The starting design is an antibody Fv that sits against a mostly helical face of the FF domain of Caenorhabditis elegans WW domain-containing protein ZK1098.1. All structures and binding outcomes here are computational estimates, and none has been measured.

Target: RDKEKKEEDRKRDIAAFSHVLQSMEQITYKTTWAQAQRILYENPQFAERKDLHFMDKEDALTVFEDHIKQ

Starting design: VH: EVQLVESGGGLVQPGGSLRLSCAASGFTIGDFLMNWVRQAPGKGLEWVGEIDNIDNDSTTHYAESVKGRFTISRDDSKNSLYLQMNSLKTEDTAVYYCARFPVHVPEGAGENYLASPWGQGTTVTVSS VL: DIVMTQTPLSLSVTPGQPASISCKSSQSLLSQFGYTALNWVLQKPGQSPQRLIYEVSNRDSGVPDRFSGSGSGTDFTLKISRVEAEDVGVYYCMQNASLVTFGQGTKLEIK

Modelled complex:
Amino acid sequence: RDKEKKEEDRKRDIAAFSHVLQSMEQITYKTTWAQAQRILYENPQFAERKDLHFMDKEDALTVFEDHIKQ
Amino acid sequence: EVQLVESGGGLVQPGGSLRLSCAASGFTIGDFLMNWVRQAPGKGLEWVGEIDNIDNDSTTHYAESVKGRFTISRDDSKNSLYLQMNSLKTEDTAVYYCARFPVHVPEGAGENYLASPWGQGTTVTVSS
Amino acid sequence: DIVMTQTPLSLSVTPGQPASISCKSSQSLLSQFGYTALNWVLQKPGQSPQRLIYEVSNRDSGVPDRFSGSGSGTDFTLKISRVEAEDVGVYYCMQNASLVTFGQGTKLEIK
């Protein structure tokens, strides 16, 4: 039960982070994760997204890697 | 200059209701996660609740001690935050502050995002 | 909720002497981006709280350099190298990694 709720929150965070990345033209297939993190911090809307800053680290990297393959 | 000013405090009987206001200046309140914090006489700081920015659907969260009784809202046209307090208890007697607690702002993202203002507080007394 | 535990709860210091305040969190405050959401807040007598330190060790504008923060993970320290009369008040550690929580506060007095 708690695992199902946690999984639902995890999926919500993944979708939200993917949406933020899609709004950012500066992130391309050549962008490293370190470069992307810097670009994200310069986006004021991301700077206030506590949920995204403390989401699962491996999930965030996976979302990023999937994004740049598109 | 970023500022927060609370108002609406006063004396109310147990079971009563009161609405606090927090007027923001120097920044757009809907761009930030905003907090209410209270301090009972002679006690420490206690987080009451939050309302997230507009881009995160203005999601609210509350401390267990006030959940179901308190409601946080925001009026973007007035650049103001509100705390609706219902079913008040004597334990709710406190000075109430609104405050902004930035998460992380890297260099170059404007000074407004790093500021962490607190208002001067407004006093709520719940007594027979 | 993340529990924040401060020690000591009260501290009496002769002017010019150092002070040290410890804060421990019940879980890590480290973000995925490498910063740590630990803040120090001071409430001087009769005033609203004000932030002193953000992200463990960064002083807010106007905060004297005799204040320094350190720590990592779950263990944090605020140090005042030479306490002055204007430093009296209650010091709180605060985390905003999750729903905000404060330590119990440390009352600093001049002896």
């Amino acid at each position: 039960r708690d695992k199902e709720k946690k999984e639902e929150d995890r999926k919500r965070d993944i979708a939200a982070f993917s949406h933020v990345l899609q709004s950012m033209e500066q992130i391309t297939y050549k962008t490293t994760w370190a470069q992307a993190q810097r670009i994200l911090y310069e986006n004021p809307q991301f700077a206030e997204r506590k949920d995204l800053h403390f989401m699962d680290k491996e999930d965030a990297l996976t979302v990023f890697e999937d994004h740049i393959k598109q | 200059e970023v500022q927060l000013v609370e108002s609406g405090g006063g004396l109310v009987q147990p079971g009563g209701s009161l609405r606090l206001s927090c007027a923001a200046s120097g920044f757009t309140i809907g761009d930030f996660l905003m907090n209410w914090v209270r301090q009972a006489p002679g006690k420490g700081l206690e987080w009451v609740g939050e309302i997230d920015n507009i881009d995160n659907d203005s999601t609210t969260h509350y401390a267990e001690s006030v959940k179901g009784r308190f409601t946080i809202s925001r009026d973007d046209s007035k650049n103001s935050l509100y705390l609706q307090m219902n079913s008040l208890k004597t334990e709710d007697t406190a000075v109430y502050y609104c405050a902004r607690f930035p998460v992380h702002v890297p260099e170059g993202a404007g000074e407004n995002y790093l500021a962490s203002p607190w208002g001067q507080g407004t006093t709520v007394t719940v007594s027979s | 909720d993340i529990v924040m535990t401060q020690t000591p709860l009260s501290l009496s210091v002769t002017p010019g002497q150092p002070a040290s305040i410890s804060c421990k969190s019940s879980q890590s405050l480290l973000s995925q981006f490498g910063y740590t959401a630990l803040n120090w807040v001071l409430q001087k007598p009769g005033q609203s709280p004000q932030r002193l330190i953000y992200e463990v060790s960064n002083r807010d504008s106007g905060v004297p350099d005799r204040f320094s923060g350190s720590g990592s993970g779950t263990d944090f320290t605020l140090k005042i190298s030479r306490v002055e009369a204007e430093d009296v008040g209650v010091y709180y550690c605060m985390q905003n990694a999750s729903l905000v929580t404060f330590g119990q506060g440390t009352k600093l007095e001049i002896k």

Residues are numbered sequentially along each chain, not by an antibody scheme. In CDR-L1, light-chain Gln32, Phe33 and Tyr35 meet an aromatic patch that includes target Trp33, Tyr41, Phe46, His53 and Phe54. Heavy-chain CDR-H3 lies against target Tyr41, Pro44, Lys50 and His53. Heavy-chain Glu50 forms a salt bridge with target Lys50, which also hydrogen-bonds to the backbone of light-chain Ser98.

The first variant combines heavy-chain Asn56Trp in CDR-H2 with Val103Met in CDR-H3 and is predicted to be neutral. The tryptophan trades a hydrogen bond to target Arg49 for packing against target Val20, Arg49 and Leu52. The methionine keeps the valine's contact with target Lys50 but touches Phe54 instead of His53. Larger side chains bring no evident net benefit, so the starting design remains the parent sequence, the best so far and the basis for new swaps.

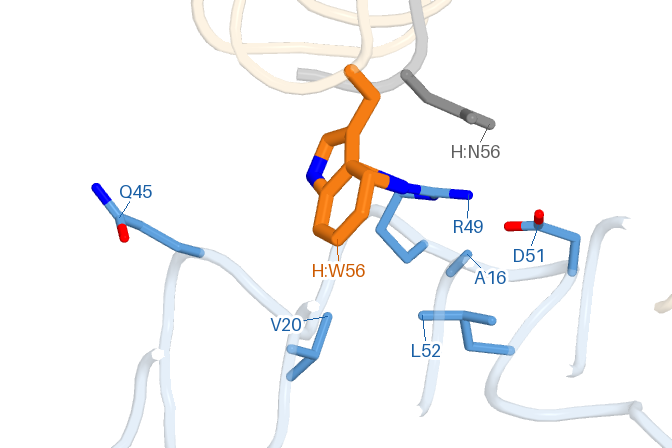
Heavy-chain Asn56Trp near target Val20, Arg49 and Leu52, with the old side chain gray, the new one orange and target residues blue. Here and below, any dashes link polar atoms that lie close in one sampled model; the discussion ignores those that don't recur across predictions.

Heavy-chain Glu107Pro, in CDR-H3, increases predicted affinity. The glutamate has no steady target contact, whereas the proline rests against target Tyr41 and Glu42. Its compact ring may supply packing and steady the loop, while removing a negative charge near an acidic residue. This swap joins the parent sequence.

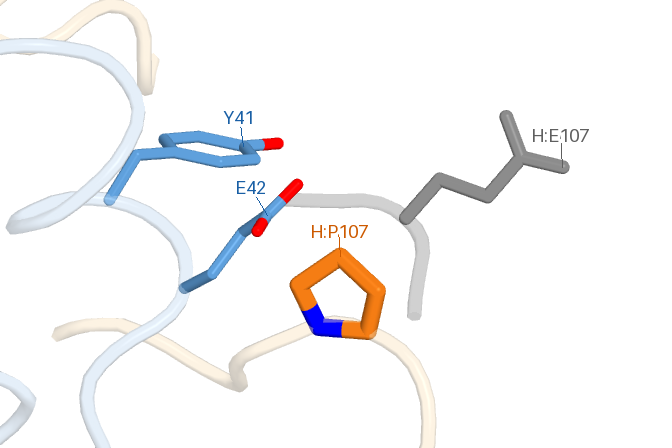
Heavy-chain Glu107Pro beside target Tyr41 and Glu42.

Heavy-chain Asp57Gly and Pro106Ala, with light-chain Ala97Ser, probably make a poorer predicted binder. In CDR-H3, the proline's packing against target Glu42 and Ala47 gives way to a glancing contact with Tyr41, and neighboring heavy-chain Pro107 loses that tyrosine. Neither aspartate nor glycine in CDR-H2 holds a steady contact, and the CDR-L3 serine still meets target Phe54. Looser CDR-H3 packing is a possible cause, and the swaps are dropped.

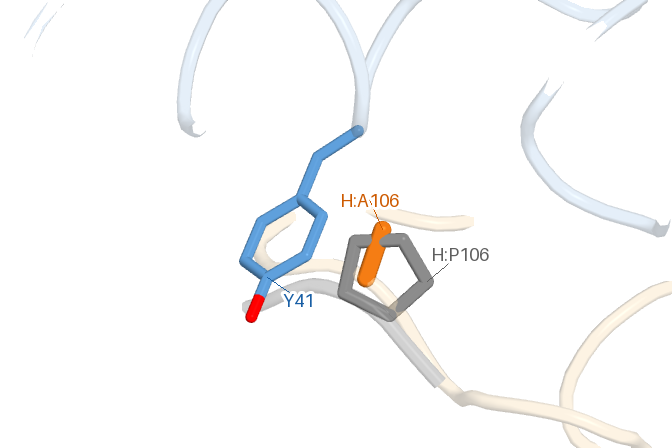
Heavy-chain Pro106Ala near target Tyr41, with the old binder laid onto the new pose.

Light-chain Leu29Pro, in CDR-L1, is predicted to be deleterious. Both residues only graze target Phe54, so the effect is likely indirect. Proline restricts the backbone and may reshape this loop: nearby light-chain Phe33 loses target Phe46 and picks up Tyr41. The leucine stays.

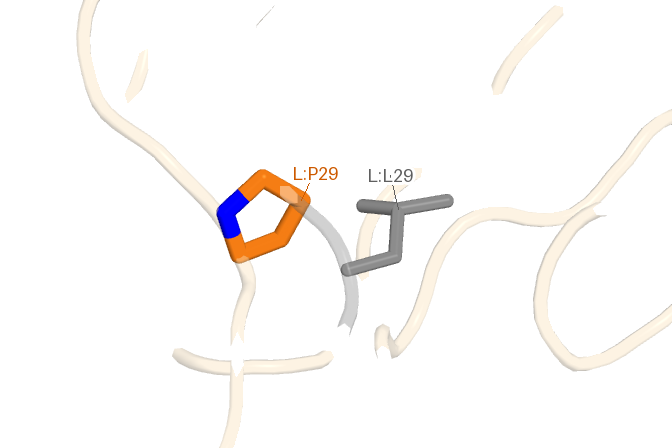
Light-chain Leu29Pro, with no target residue close enough to be drawn.

With heavy-chain Tyr113Ile and light-chain Ser31Gln and Ala97Leu, predicted affinity decreases. Each new residue adds something locally: the CDR-H3 isoleucine reaches target Ala47, the CDR-L1 glutamine hydrogen-bonds to the backbone of target His53, and the leucine's backbone bonds to target Lys50. However, the salt bridge to that lysine disappears, and heavy-chain Asp52 approaches the like-charged target Asp51. These costs may outweigh the gains, which include a new salt bridge to target Arg12. The parent sequence is unchanged.

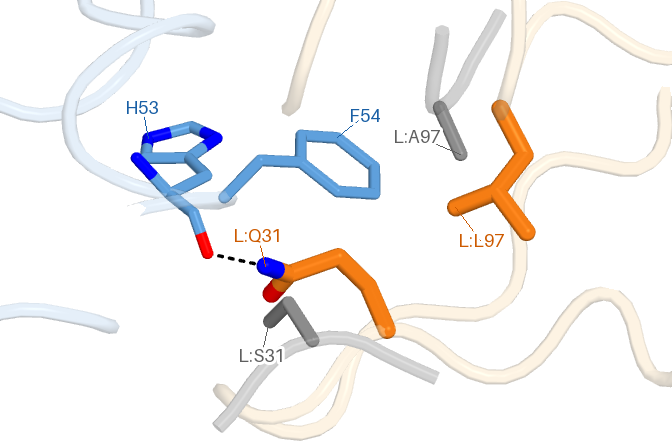
Light-chain Ser31Gln and Ala97Leu with target His53 and Phe54.

Pairing light-chain Gln32Leu with Asn96Leu leaves predicted affinity about the same. Light-chain Leu32 packs against target Met55, where glutamine hydrogen-bonds to the backbone, and adds a backbone bond to target His53. In CDR-L3, light-chain Leu96 turns a faint contact with target Lys50 into a backbone hydrogen bond, but the lysine's salt bridge is lost. Neither swap is adopted here.

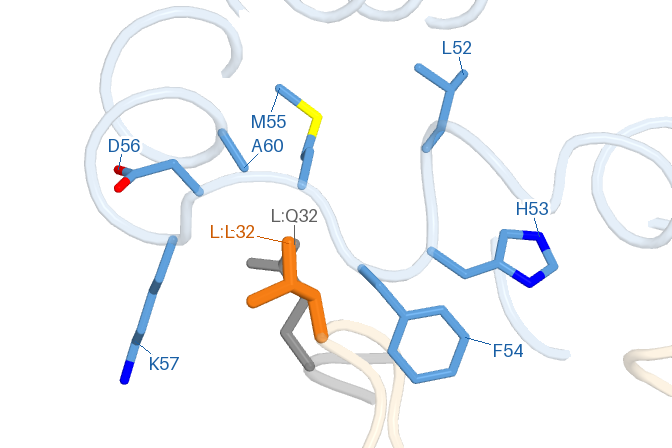
Light-chain Gln32Leu among target His53, Met55 and Lys57.

Heavy-chain Val103Tyr and Pro107Trp together yield a far poorer predicted binder. In the parent sequence, the valine contacts target Glu48 and Lys50, and the proline contacts target Tyr41 and Glu42. The variant cannot be placed reliably on the target, so its contacts offer no explanation. Two bulky aromatics may be more than CDR-H3 can accommodate, and both are discarded.

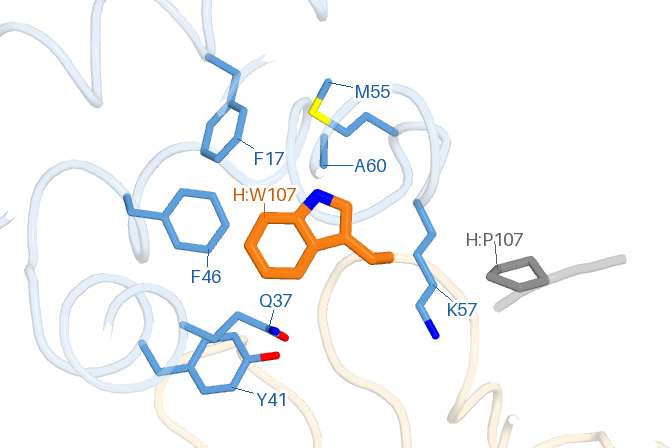
Heavy-chain Pro107Trp with target Phe17, Tyr41 and Phe46, the old binder overlaid on the new pose.

A variant carrying light-chain Ser31Ala and Gln32Ile is predicted to be neutral. The alanine preserves packing against target His53 and Phe54, while the isoleucine reaches a largely hydrophobic pocket including target Trp33, Phe46, Met55 and Ala60. Loss of the glutamine's hydrogen bonds and of heavy-chain polar contacts with target Arg49 and Lys50 may offset that burial. The parent sequence stands.

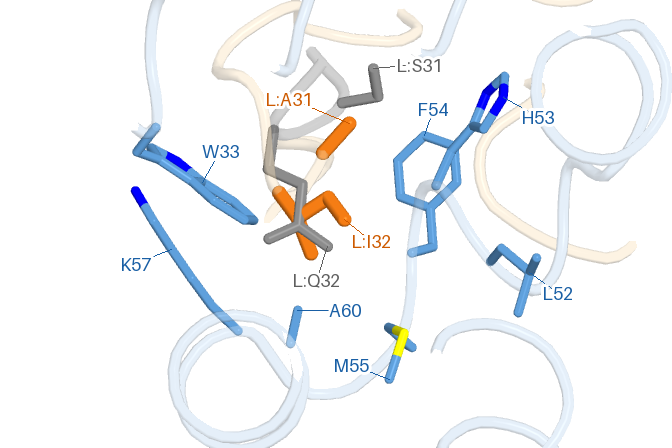
Light-chain Gln32Ile and Ser31Ala near target Trp33, His53, Phe54 and Met55.

When heavy-chain Pro107Asp accompanies light-chain Gln32Leu, predicted affinity falls. The leucine sits much as it did before, but the aspartate gives up the proline's packing against target Tyr41 and Glu42. Because glutamate also fares worse than proline here, the acidic side chain is the likelier cause. The pair is set aside.

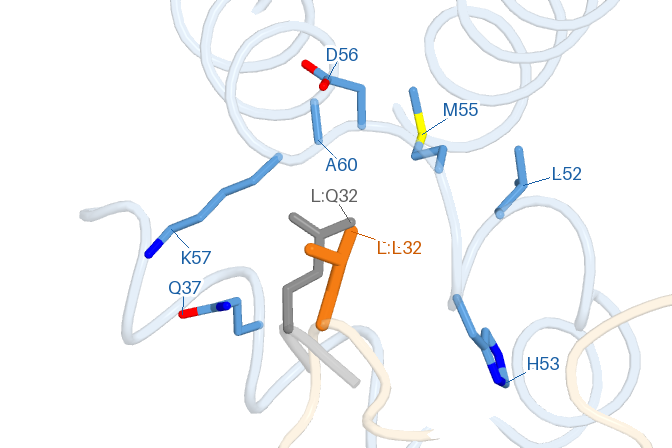
Light-chain Gln32Leu beside target Gln37, His53, Met55 and Lys57.

Light-chain Asn96Thr alone makes no appreciable difference to predicted binding. Both small polar residues merely brush target Lys50, so little seems to be at stake in this exchange. The asparagine is retained.

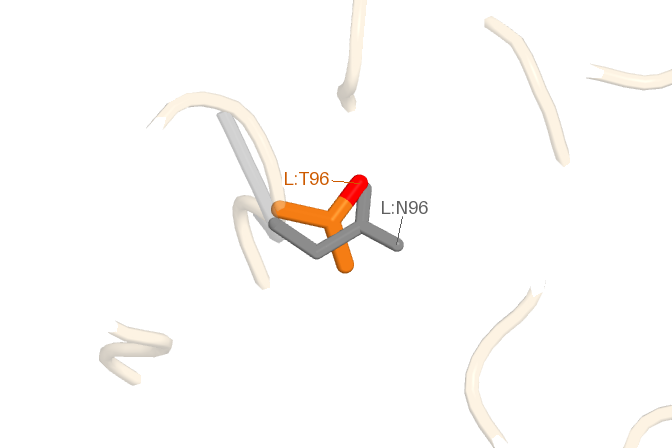
Light-chain Asn96Thr, with no target residue near enough to show.

Combining heavy-chain Leu33Ile in CDR-H1 with light-chain Gln32Leu is predicted to be beneficial. Heavy-chain Leu33 only skims target Glu48 and Lys50, whereas isoleucine, which branches nearer the backbone, packs against the lysine. Light-chain Leu32 again meets target Met55 and Lys57, this time with the salt bridge intact. Modest packing gains at two sites may add up, though neither swap is tested alone. Both enter the parent sequence.

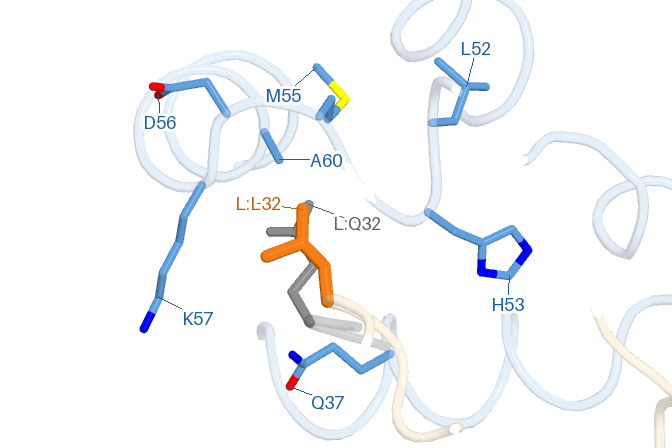
Light-chain Gln32Leu with target Gln37, Met55 and Lys57.

Heavy-chain Asp31Arg and Pro106Phe, plus light-chain Leu32Trp, produce a better predicted binder. The tryptophan keeps the leucine's packing partners and adds target Phe17, Trp33, Gln37, Leu40, Phe46 and Ala60, while hydrogen-bonding to the backbone of target Leu52 and His53. A broad indole ring with a polar NH seems well suited to this pocket. The phenylalanine packs against target Glu42 and Pro44 rather than Glu42 and Ala47, and the CDR-H1 arginine, like the aspartate, hardly reaches target Glu48. The tryptophan changes contacts most, but the contributions cannot be separated, and all three swaps are carried forward.

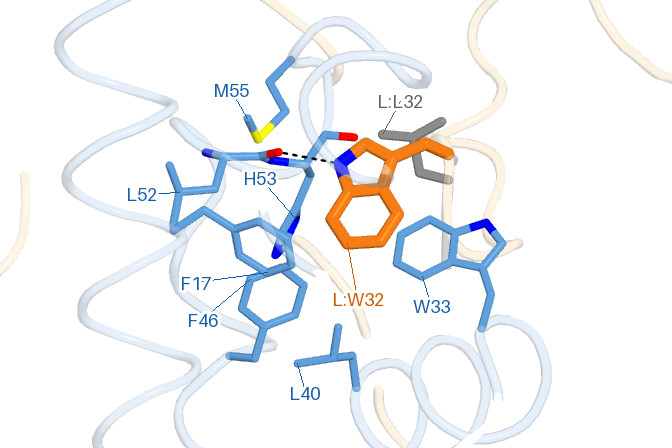
Light-chain Leu32Trp among target Phe17, Trp33, Leu40 and Phe46.

With light-chain Leu29Val, Gly34Trp and Asn96Tyr, predicted affinity decreases sharply. The valine remains peripheral, and the tyrosine bonds to target Lys50 through its backbone instead of its side chain. That lysine loses both heavy-chain Ile33 and Glu50 as partners. The new tryptophan touches target Lys57, whereas the glycine lies near target Tyr41, suggesting that CDR-L1 rearranges or shifts. No single swap can be blamed, and none is kept.

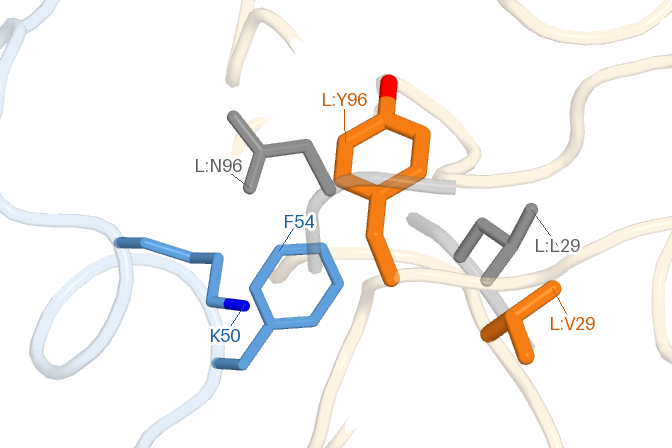
Light-chain Asn96Tyr and Leu29Val with target Lys50 and Phe54.

On its own, light-chain Asn96Leu is predicted to be neutral. In the current parent sequence, the asparagine packs against and hydrogen-bonds to target Lys50; the leucine offers a backbone bond instead. The salt bridge disappears again, so its loss alone is unlikely to explain the earlier setbacks. The swap is not taken up.

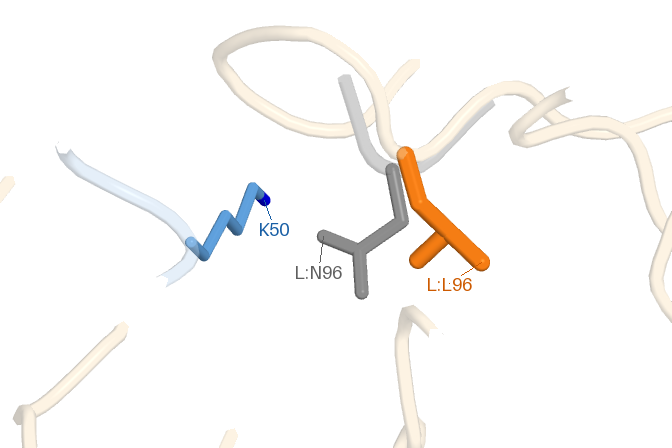
Light-chain Asn96Leu next to target Lys50.

Heavy-chain Asn56Asp leaves predicted affinity essentially level. The asparagine's hydrogen bond, now to target Asp51, is replaced by a marginal contact with target Arg49. That bond appears dispensable, and the parent sequence stays as it is.

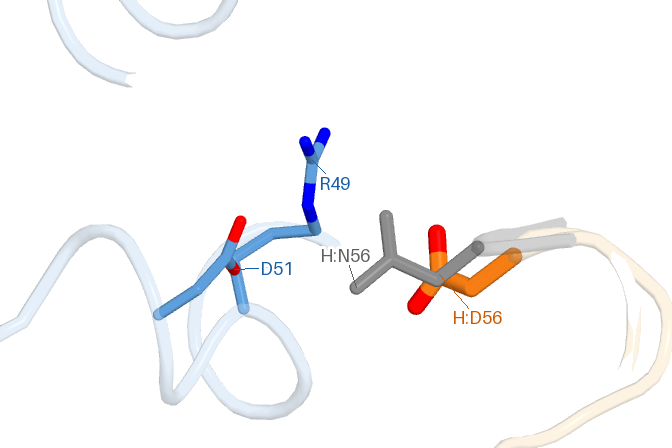
Heavy-chain Asn56Asp near target Arg49 and Asp51.

The best design carries heavy-chain Asp31Arg, Leu33Ile, Pro106Phe and Glu107Pro, with light-chain Gln32Trp. It is a far better predicted binder than the start, and its interface is modelled with confidence.

Final design: VH: EVQLVESGGGLVQPGGSLRLSCAASGFTIGRFIMNWVRQAPGKGLEWVGEIDNIDNDSTTHYAESVKGRFTISRDDSKNSLYLQMNSLKTEDTAVYYCARFPVHVFPGAGENYLASPWGQGTTVTVSS VL: DIVMTQTPLSLSVTPGQPASISCKSSQSLLSWFGYTALNWVLQKPGQSPQRLIYEVSNRDSGVPDRFSGSGSGTDFTLKISRVEAEDVGVYYCMQNASLVTFGQGTKLEIK

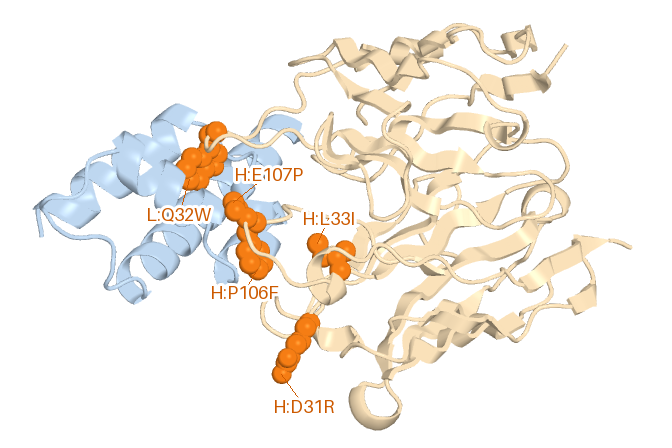
The whole final complex, with the target pale blue, the binder pale orange and side chains that differ from the start as orange spheres.

For this target, the predictions favor aromatic packing from CDR-L1: light-chain Trp32 in the pocket lined by target Phe17, Trp33, Leu40 and Phe46, with light-chain Phe33 and Tyr35 covering the adjacent surface. In CDR-H3, they favor nonpolar rings over target Tyr41, Glu42 and Pro44. Heavy-chain Pro107 has the clearest support, while heavy-chain Phe106, like light-chain Trp32, is supported only in combination. Target Lys50 is held by the branched hydrophobic side chains of heavy-chain Ile33 and Val103, together with polar partners that allow some exchange. Heavy-chain position 56 and light-chain position 96 tolerate several residues without predicted gain.

The predictions disfavor an acid at heavy-chain position 107 and proline at light-chain position 29. They also caution against enlarging several compact residues at once, as at heavy-chain 103 and 107, light-chain 31 and 97, or light-chain 34 and 96. Extra bulk appears most useful where the target has room to receive it.